# A nanobody on the strands and loops of an arylsulfatase

The surface this nanobody covers, on an arylsulfatase from *Fontibacillus panacisegetis*, combines a patch of beta strands with neighboring loops rich in aspartate and glutamate. All structures and effects here come from comparing computer predictions, with nothing measured in the lab.

Target sequence: MKYYPGPEGFHHYVTFNAKLSHRIEADFYRNSIDQEGTIVAHGGKFGGWALYVQNNRLVYHSNNIGEQHYLVVSSEELPVGPVIVRFDYDAKEQTGKLLINNRHVGTGAILKAAAIVEPGVFSIGKSAHTAVSDQYDTPFAFSGVLKEVRLTIPEFVRDLAAEAAIELAAD

Starting nanobody: QVQLQESGGGLVQPGGSLRLSCAASGDIVSKYNMGWYRQSPGKQRELVATINKRGNPAHVYSVKGRFTISRENAKNAWYLQMNSLKPEDTGVYYCHAYLQGRSRSWGQGTQVTVSS

Predicted structure:
Amino acid sequence: MKYYPGPEGFHHYVTFNAKLSHRIEADFYRNSIDQEGTIVAHGGKFGGWALYVQNNRLVYHSNNIGEQHYLVVSSEELPVGPVIVRFDYDAKEQTGKLLINNRHVGTGAILKAAAIVEPGVFSIGKSAHTAVSDQYDTPFAFSGVLKEVRLTIPEFVRDLAAEAAIELAAD
Amino acid sequence: QVQLQESGGGLVQPGGSLRLSCAASGDIVSKYNMGWYRQSPGKQRELVATINKRGNPAHVYSVKGRFTISRENAKNAWYLQMNSLKPEDTGVYYCHAYLQGRSRSWGQGTQVTVSS
Repeated sequence: MKYYPGPEGFHHYVTFNAKLSHRIEADFYRNSIDQEGTIVAHGGKFGGWALYVQNNRLVYHSNNIGEQHYLVVSSEELPVGPVIVRFDYDAKEQTGKLLINNRHVGTGAILKAAAIVEPGVFSIGKSAHTAVSDQYDTPFAFSGVLKEVRLTIPEFVRDLAAEAAIELAAD
Repeated sequence: QVQLQESGGGLVQPGGSLRLSCAASGDIVSKYNMGWYRQSPGKQRELVATINKRGNPAHVYSVKGRFTISRENAKNAWYLQMNSLKPEDTGVYYCHAYLQGRSRSWGQGTQVTVSS
């Protein structure tokens, strides 16, 4: 699924189960290391996840119901110019990985995947509601040029019975 | 520009403890977000822990339960309590303070060495 930034951002009912293995990719451009902000966010302070640039690092923050917080931060700075970033979640290993231009730059445990208490709050290029992370104030609009965000669920089959079985096994 | 000065580094044996301090110029601890970073030889600085202007902490997983970031507004300082130190924790520790969308400042760093 591909998403694009807009003047208002997105306030849409995107159904996305962060407990499943998945990939988030984004293409963007910055002409300064000071350009930062939210690439994509889903949910808010009572549960959600966000991929963002802060202090010239790539960050993924997972917030389970406002109680368990997991931070995966790149060990390397982002280059200026065009860049492709990626976050991979492995549900079996309960780990998130960050990549910058296909190079592995971060790994962290996400033992309690984000449960979204406020469904339908999904935004590209800003955090449109409450912040998923205490580490930024909304909207935290991305000050570079965000070109595209891609969400991929490689093993995902949209079937209510299969989703229920996966949810029970992960809990 | 905010001036920051780290202290409390040193040589310690594995399993030991250290407390790092970051003293700030001006009355800024309640106004700025702050992070502790460490740098191992041949690597870039990496985030260890952060505390926002409201006093809410976050720690990277590798130090969670061992390290505790804190602040004391009356002393205009931030702290990192480091327990159960491992050789992998060796590096130069920097404090970094910033206001979102505005200014950023780094300290000069304090050396932490965990070795027998």

Numbering runs sequentially along each chain, with no antibody scheme, and target residues are always marked as such. At the start, the binder's CDR2 meets the loop holding target D134, Q135 and D137. CDR3 reaches target E36, Q54, N55 and F140, while the framework rests on target V73, E76 and A109. Each step mutates the parent sequence, meaning the best design so far.

## Step 1: N56D+R104N

When you put N56D+R104N into the binder, predicted affinity falls. In the parent, N56 of CDR2 hydrogen bonds to target D134, and R104 of CDR3 forms salt bridges with target D34 and E36. The variant has no reliable pose. Placing acid beside acid and removing a positive charge could both hurt.

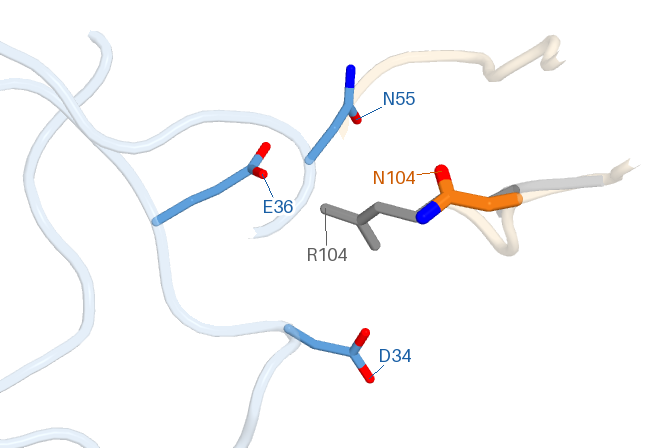
R104N overlaid on the parent's pose near target D34, E36 and N55, with the old side chain gray, the new one orange and target residues blue. Dashes in these pictures mark polar contacts in a single prediction; only those that persist from model to model count as bonds in the text.

## Step 2: N52T+K53F+G101A

Predicted affinity after N52T+K53F+G101A is reduced. N52 hydrogen bonds to the backbone of target D134, K53 pairs with target D137, and G101 only grazes target E36. Phenylalanine cannot replace a salt bridge, but with three mutations and an uncertain pose, the cause stays open.

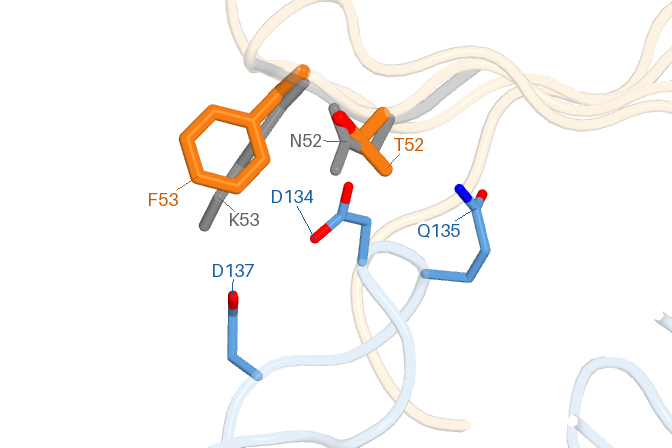
N52T and K53F overlaid on the parent's pose beside target D134, Q135 and D137.

## Step 3: R54K+H96Y+R104V

In silico, R54K+H96Y+R104V should lower affinity. Lysine keeps the charge that R54 offers target D137, but tyrosine adds bulk where H96 rests on target N55, and valine cannot pair with target D34 or E36. The model cannot place this variant with confidence, so these remain suspects.

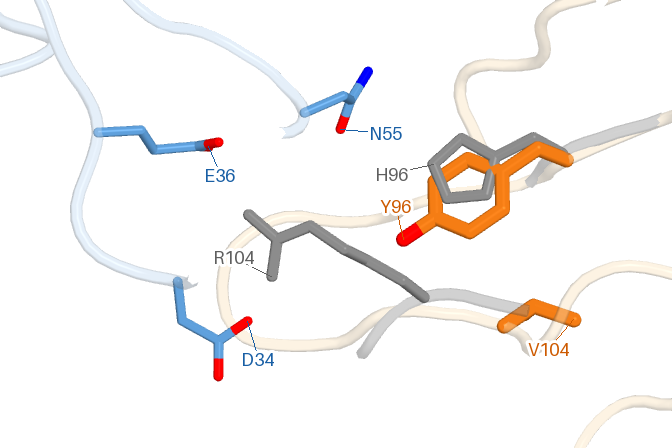
H96Y and R104V overlaid on the parent's pose near target D34, E36 and N55.

## Step 4: T50A

The model rates T50A unfavorable for binding. T50 in CDR2 hydrogen bonds to target Q135, and alanine has no hydroxyl to offer. This mutation alone leaves the pose uncertain, suggesting that the small polar contact helps seat the loop.

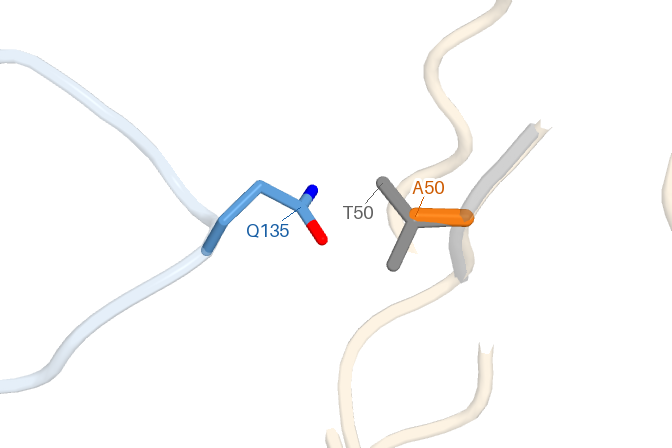
T50A overlaid on the parent's pose next to target Q135.

## Step 5: N56S+Q100P

N56S+Q100P gives a predicted affinity loss. Serine shortens the side chain that reaches target D134. Proline constrains CDR3 and removes the amide of Q100, a residue that bonds to the backbone of target D137 and lies against target F140. No dependable pose emerges, and the starting design remains the parent sequence.

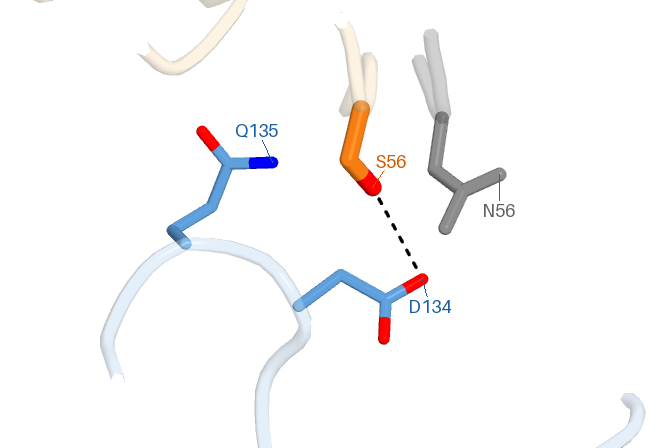
N56S with target D134 and Q135.

## Step 6: I51F

With I51F in the binder, predicted affinity rises. I51 in CDR2 only brushes target Q135, and phenylalanine makes no consistent target contact. Elsewhere, R104 gains a hydrogen bond to target N55, while Y98 loses one to target Q54. The contacts don't clearly explain the gain, which may be indirect. I51F joins the parent sequence.

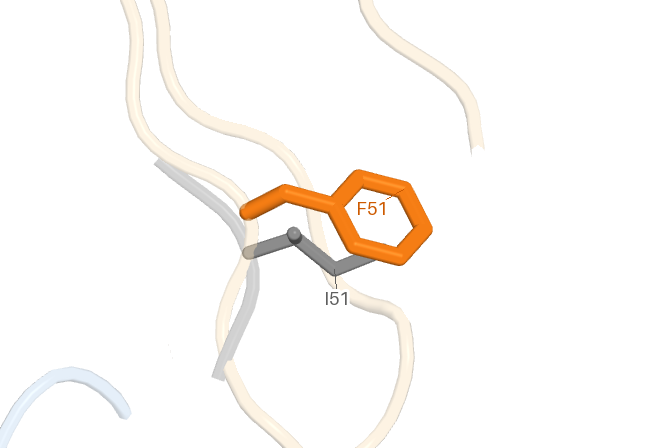
I51F, with no target residue close enough to draw.

## Step 7: N52E

After N52E, computed affinity is sharply reduced. In this parent, N52 hydrogen bonds to both the backbone and side chain of target D134. Glutamate is longer and brings a negative charge toward that aspartate, a plausible reason why the model no longer settles on a pose.

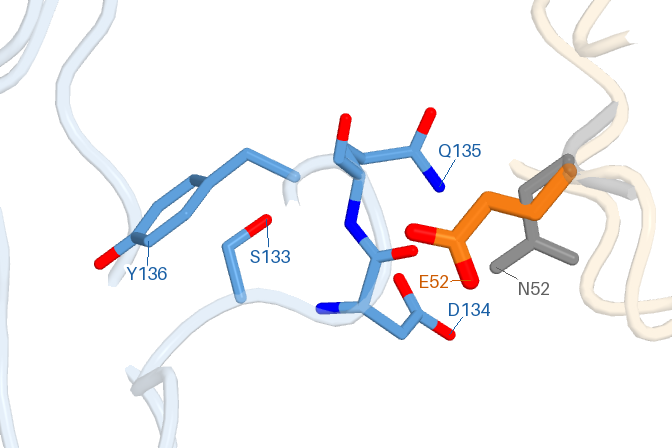
N52E overlaid on the parent's pose beside target S133, D134, Q135 and Y136.

## Step 8: A58L+Y98Q

By the model, A58L+Y98Q should lower affinity considerably. A58 in CDR2 sits just within reach of target L71 and Q135, while Y98 in CDR3 lies against target Q54 and N55. The pair adds bulk at one site and removes a ring at the other. Without a trustworthy pose, neither can be singled out.

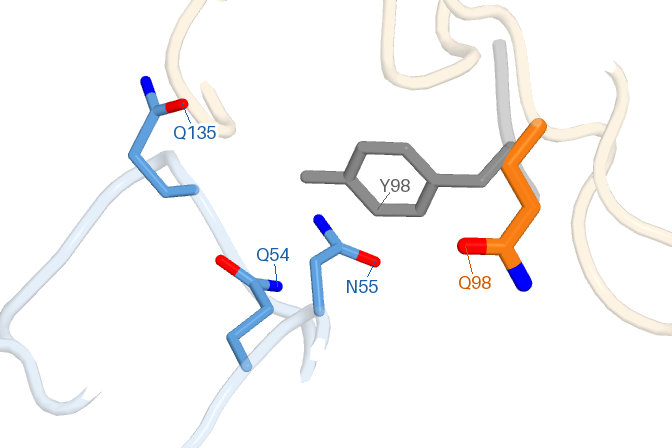
Y98Q overlaid on the parent's pose near target Q54, N55 and Q135.

## Step 9: N56S+Q100I

N56S+Q100I is predicted to be strongly unfavorable for binding. Serine again replaces the asparagine bonded to target D134. Isoleucine might suit target F140, but its side chain cannot hydrogen bond to the backbone of target D137. The pose is uncertain, and because N56S is shared with step 5, neither step isolates position 100.

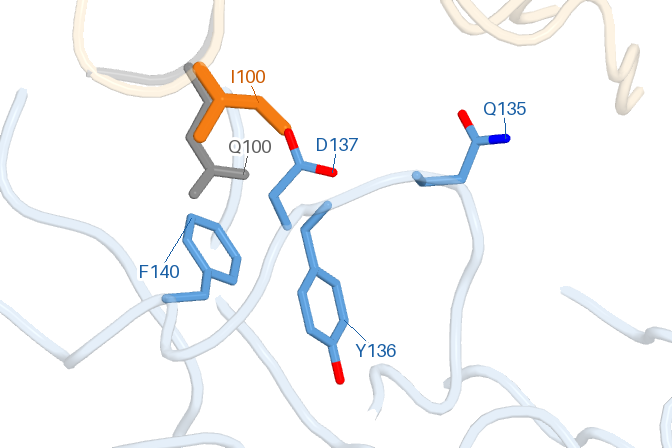
Q100I overlaid on the parent's pose near target Q135, Y136, D137 and F140.

## Step 10: N52S+A58L+Y98Q

N52S+A58L+Y98Q brings a large predicted affinity gain. S52 keeps a hydrogen bond to target D134 and nestles against it, though the backbone bond is gone. L58 now rests on target H69 and L71, and Q98 trades tyrosine's packing for a hydrogen bond to target E36. Elsewhere, binder N33 gains a bond to the backbone of target Q135 and binder Y37 one to target N55, while R54 loses one to the backbone of target D134.

Only N52S separates this variant from step 8, so serine makes the difference in this background. Perhaps its smaller size lets CDR2 settle in a way that accommodates the leucine. Its effect without the other two is untested. All three enter the parent sequence.

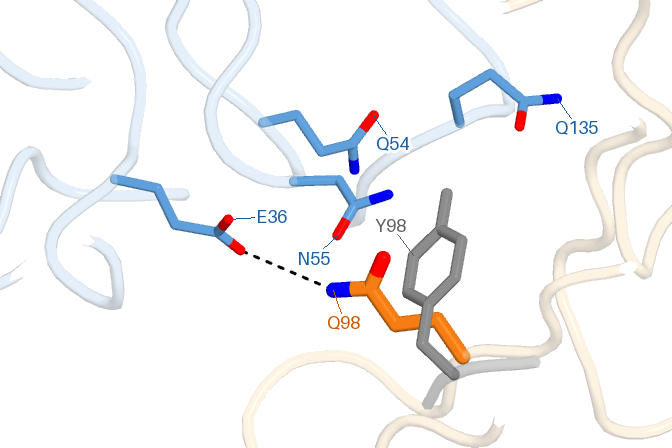
Y98Q among target E36, Q54, N55 and Q135.

## Step 11: S52Q+R54S+Q100P

Put S52Q+R54S+Q100P into the binder, and predicted affinity falls steeply. Glutamine lengthens the side chain against target D134, serine removes R54's salt bridge to target D137, and proline replaces a residue nestled against target Y136, D137 and F140. All three disturb contacts with one target loop, and no clear pose results.

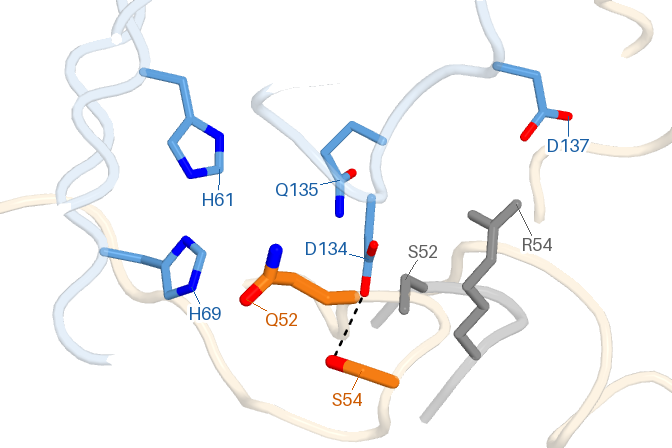
S52Q and R54S with target H61, H69, D134, Q135 and D137.

## Step 12: R54N

Modelled affinity after R54N is about unchanged. Arginine lies against target D134 and forms a salt bridge with target D137. Asparagine loses the bridge but keeps the packing and adds a hydrogen bond to target D134, which may compensate. Positive charge appears optional here, and the parent sequence keeps R54.

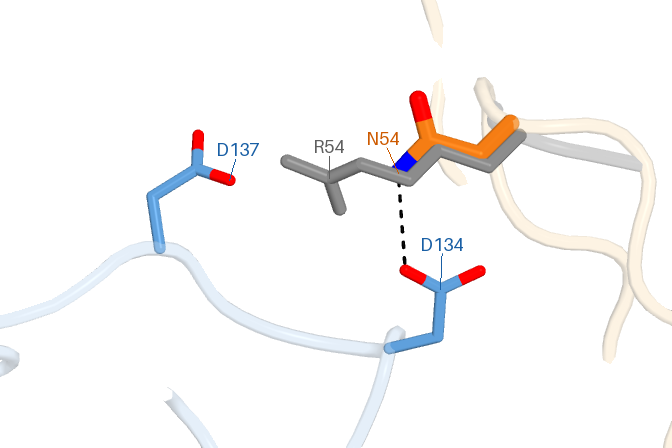
R54N beside target D134 and D137.

## Step 13: S52V

In silico, S52V should lower affinity a great deal. Valine replaces the hydroxyl bonded to target D134 with a branched, nonpolar group, and the pose becomes unreliable. Together with N52E, this suggests that position 52 needs a compact hydrogen bond donor.

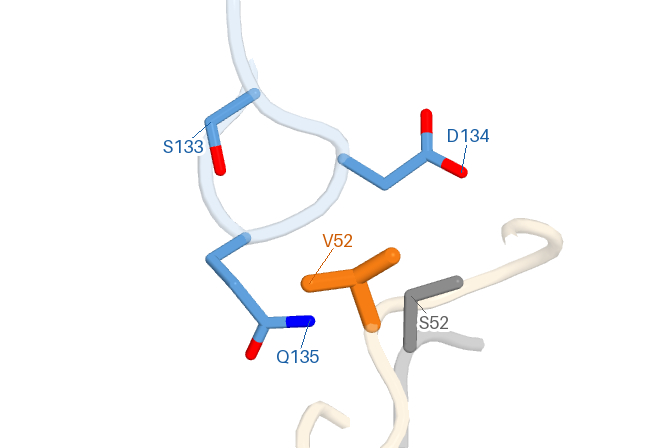
S52V overlaid on the parent's pose near target S133, D134 and Q135.

## Step 14: N56G

N56G comes out strongly unfavorable for predicted binding. Glycine removes the side chain that bonds to and rests on target D134, and may also loosen CDR2. The model finds no firm placement. Aspartate and serine also appear only in losing variants here, consistent with a need for asparagine's neutral amide.

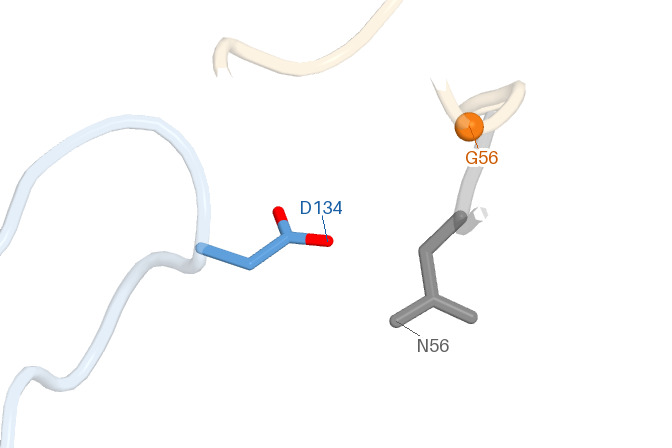
N56G next to target D134.

## Step 15: T50N+S52W+R54M

T50N+S52W+R54M produces a large predicted affinity loss. In this parent, T50 lies against target Q135, while S52 and R54 engage target D134. Tryptophan probably crowds the serine's site, and methionine offers neither a salt bridge nor an amide. With no secure pose, their shares of the loss are unknown.

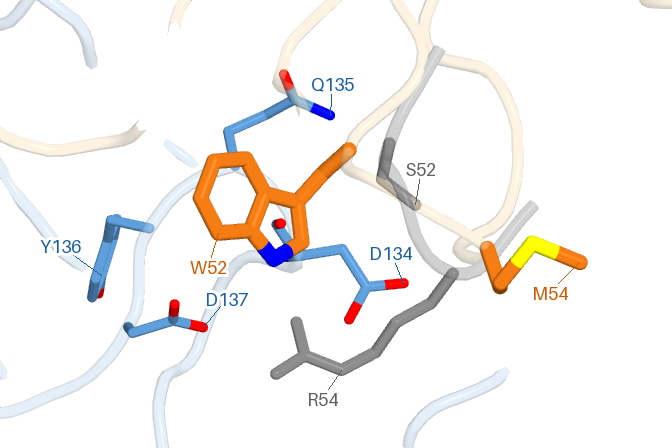
S52W and R54M overlaid on the parent's pose beside target D134, Q135, Y136 and D137.

## Step 16: T50S+Q100Y+R104N

When T50S+Q100Y+R104N goes into the binder, predicted affinity drops sharply. Serine trims a methyl group from the residue touching target Q135, tyrosine puts a ring where Q100 fits against target Y136, D137 and F140, and asparagine gives up the salt bridges to target D34 and E36. The pose is unresolved, and any of these could contribute.

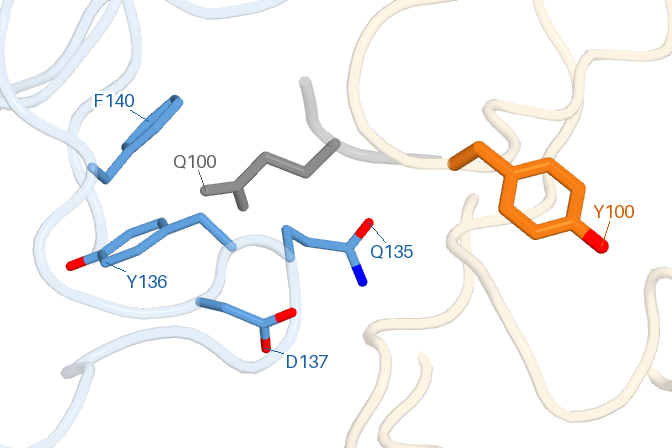
Q100Y overlaid on the parent's pose near target Q135, Y136, D137 and F140.

## Step 17: F51I+R104K

Predicted affinity after F51I+R104K is improved. Position 51 returns to isoleucine and, like the phenylalanine, hardly meets target Q135. K104 keeps the salt bridge to target E36 but not the one to target D34. Elsewhere, R54 regains its bond to the backbone of target D134, and the backbone of N56 bonds to target Q135.

A better seated CDR2 may explain the gain, though neither mutation can be credited alone. The advantage of phenylalanine in step 6 may depend on the surrounding sequence. Both mutations are kept.

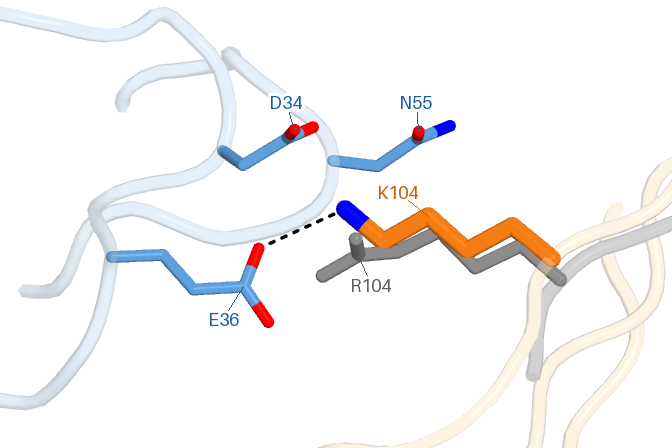
R104K near target D34, E36 and N55.

## What this target wants

The best design comes from step 17 and differs from the start by N52S+A58L+Y98Q+R104K. Its interface is modelled with confidence, and its predicted binding is far better than the starting design's.

Final nanobody: QVQLQESGGGLVQPGGSLRLSCAASGDIVSKYNMGWYRQSPGKQRELVATISKRGNPLHVYSVKGRFTISRENAKNAWYLQMNSLKPEDTGVYYCHAQLQGRSKSWGQGTQVTVSS

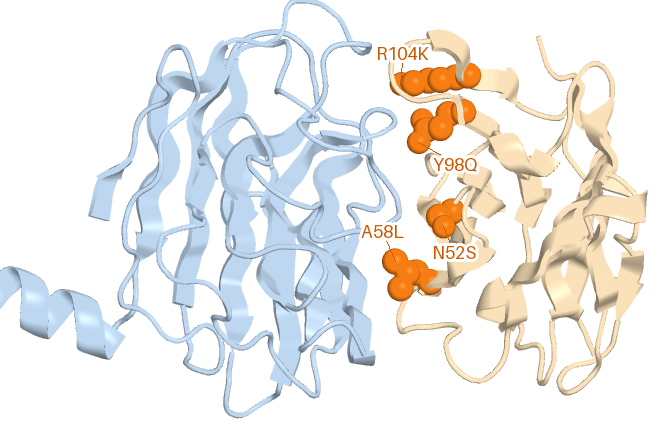
The whole final complex, with the target pale blue, the binder pale orange and side chains that differ from the start as orange spheres.

Above all, the predictions favor a polar CDR2 fitted to target D134, Q135 and D137. That means threonine at 50, a compact serine at 52 and asparagine at 56, each backed by single mutations that lower predicted affinity. K53 supplies a salt bridge, while position 54 accepts arginine or asparagine. Leucine at 58 covers target H69 and L71, but appears in a favored design only alongside S52 and Q98.

In CDR3, the favored designs keep H96 against target N55, Q100 against target Y136, D137 and F140, and a positive residue at 104 for target E36. These preferences are less certain, since none was varied alone. The framework adds Y37, Q44, R45, L47 and Y61, and CDR1 adds N33, all untested by mutation.

The predictions argue against acidic side chains facing target D134, bulky or nonpolar residues at 52, and stripping the polar groups from 50 or 56. They also favor judging mutations in context, since a pair that lowers predicted affinity can be part of a large gain once one more residue changes.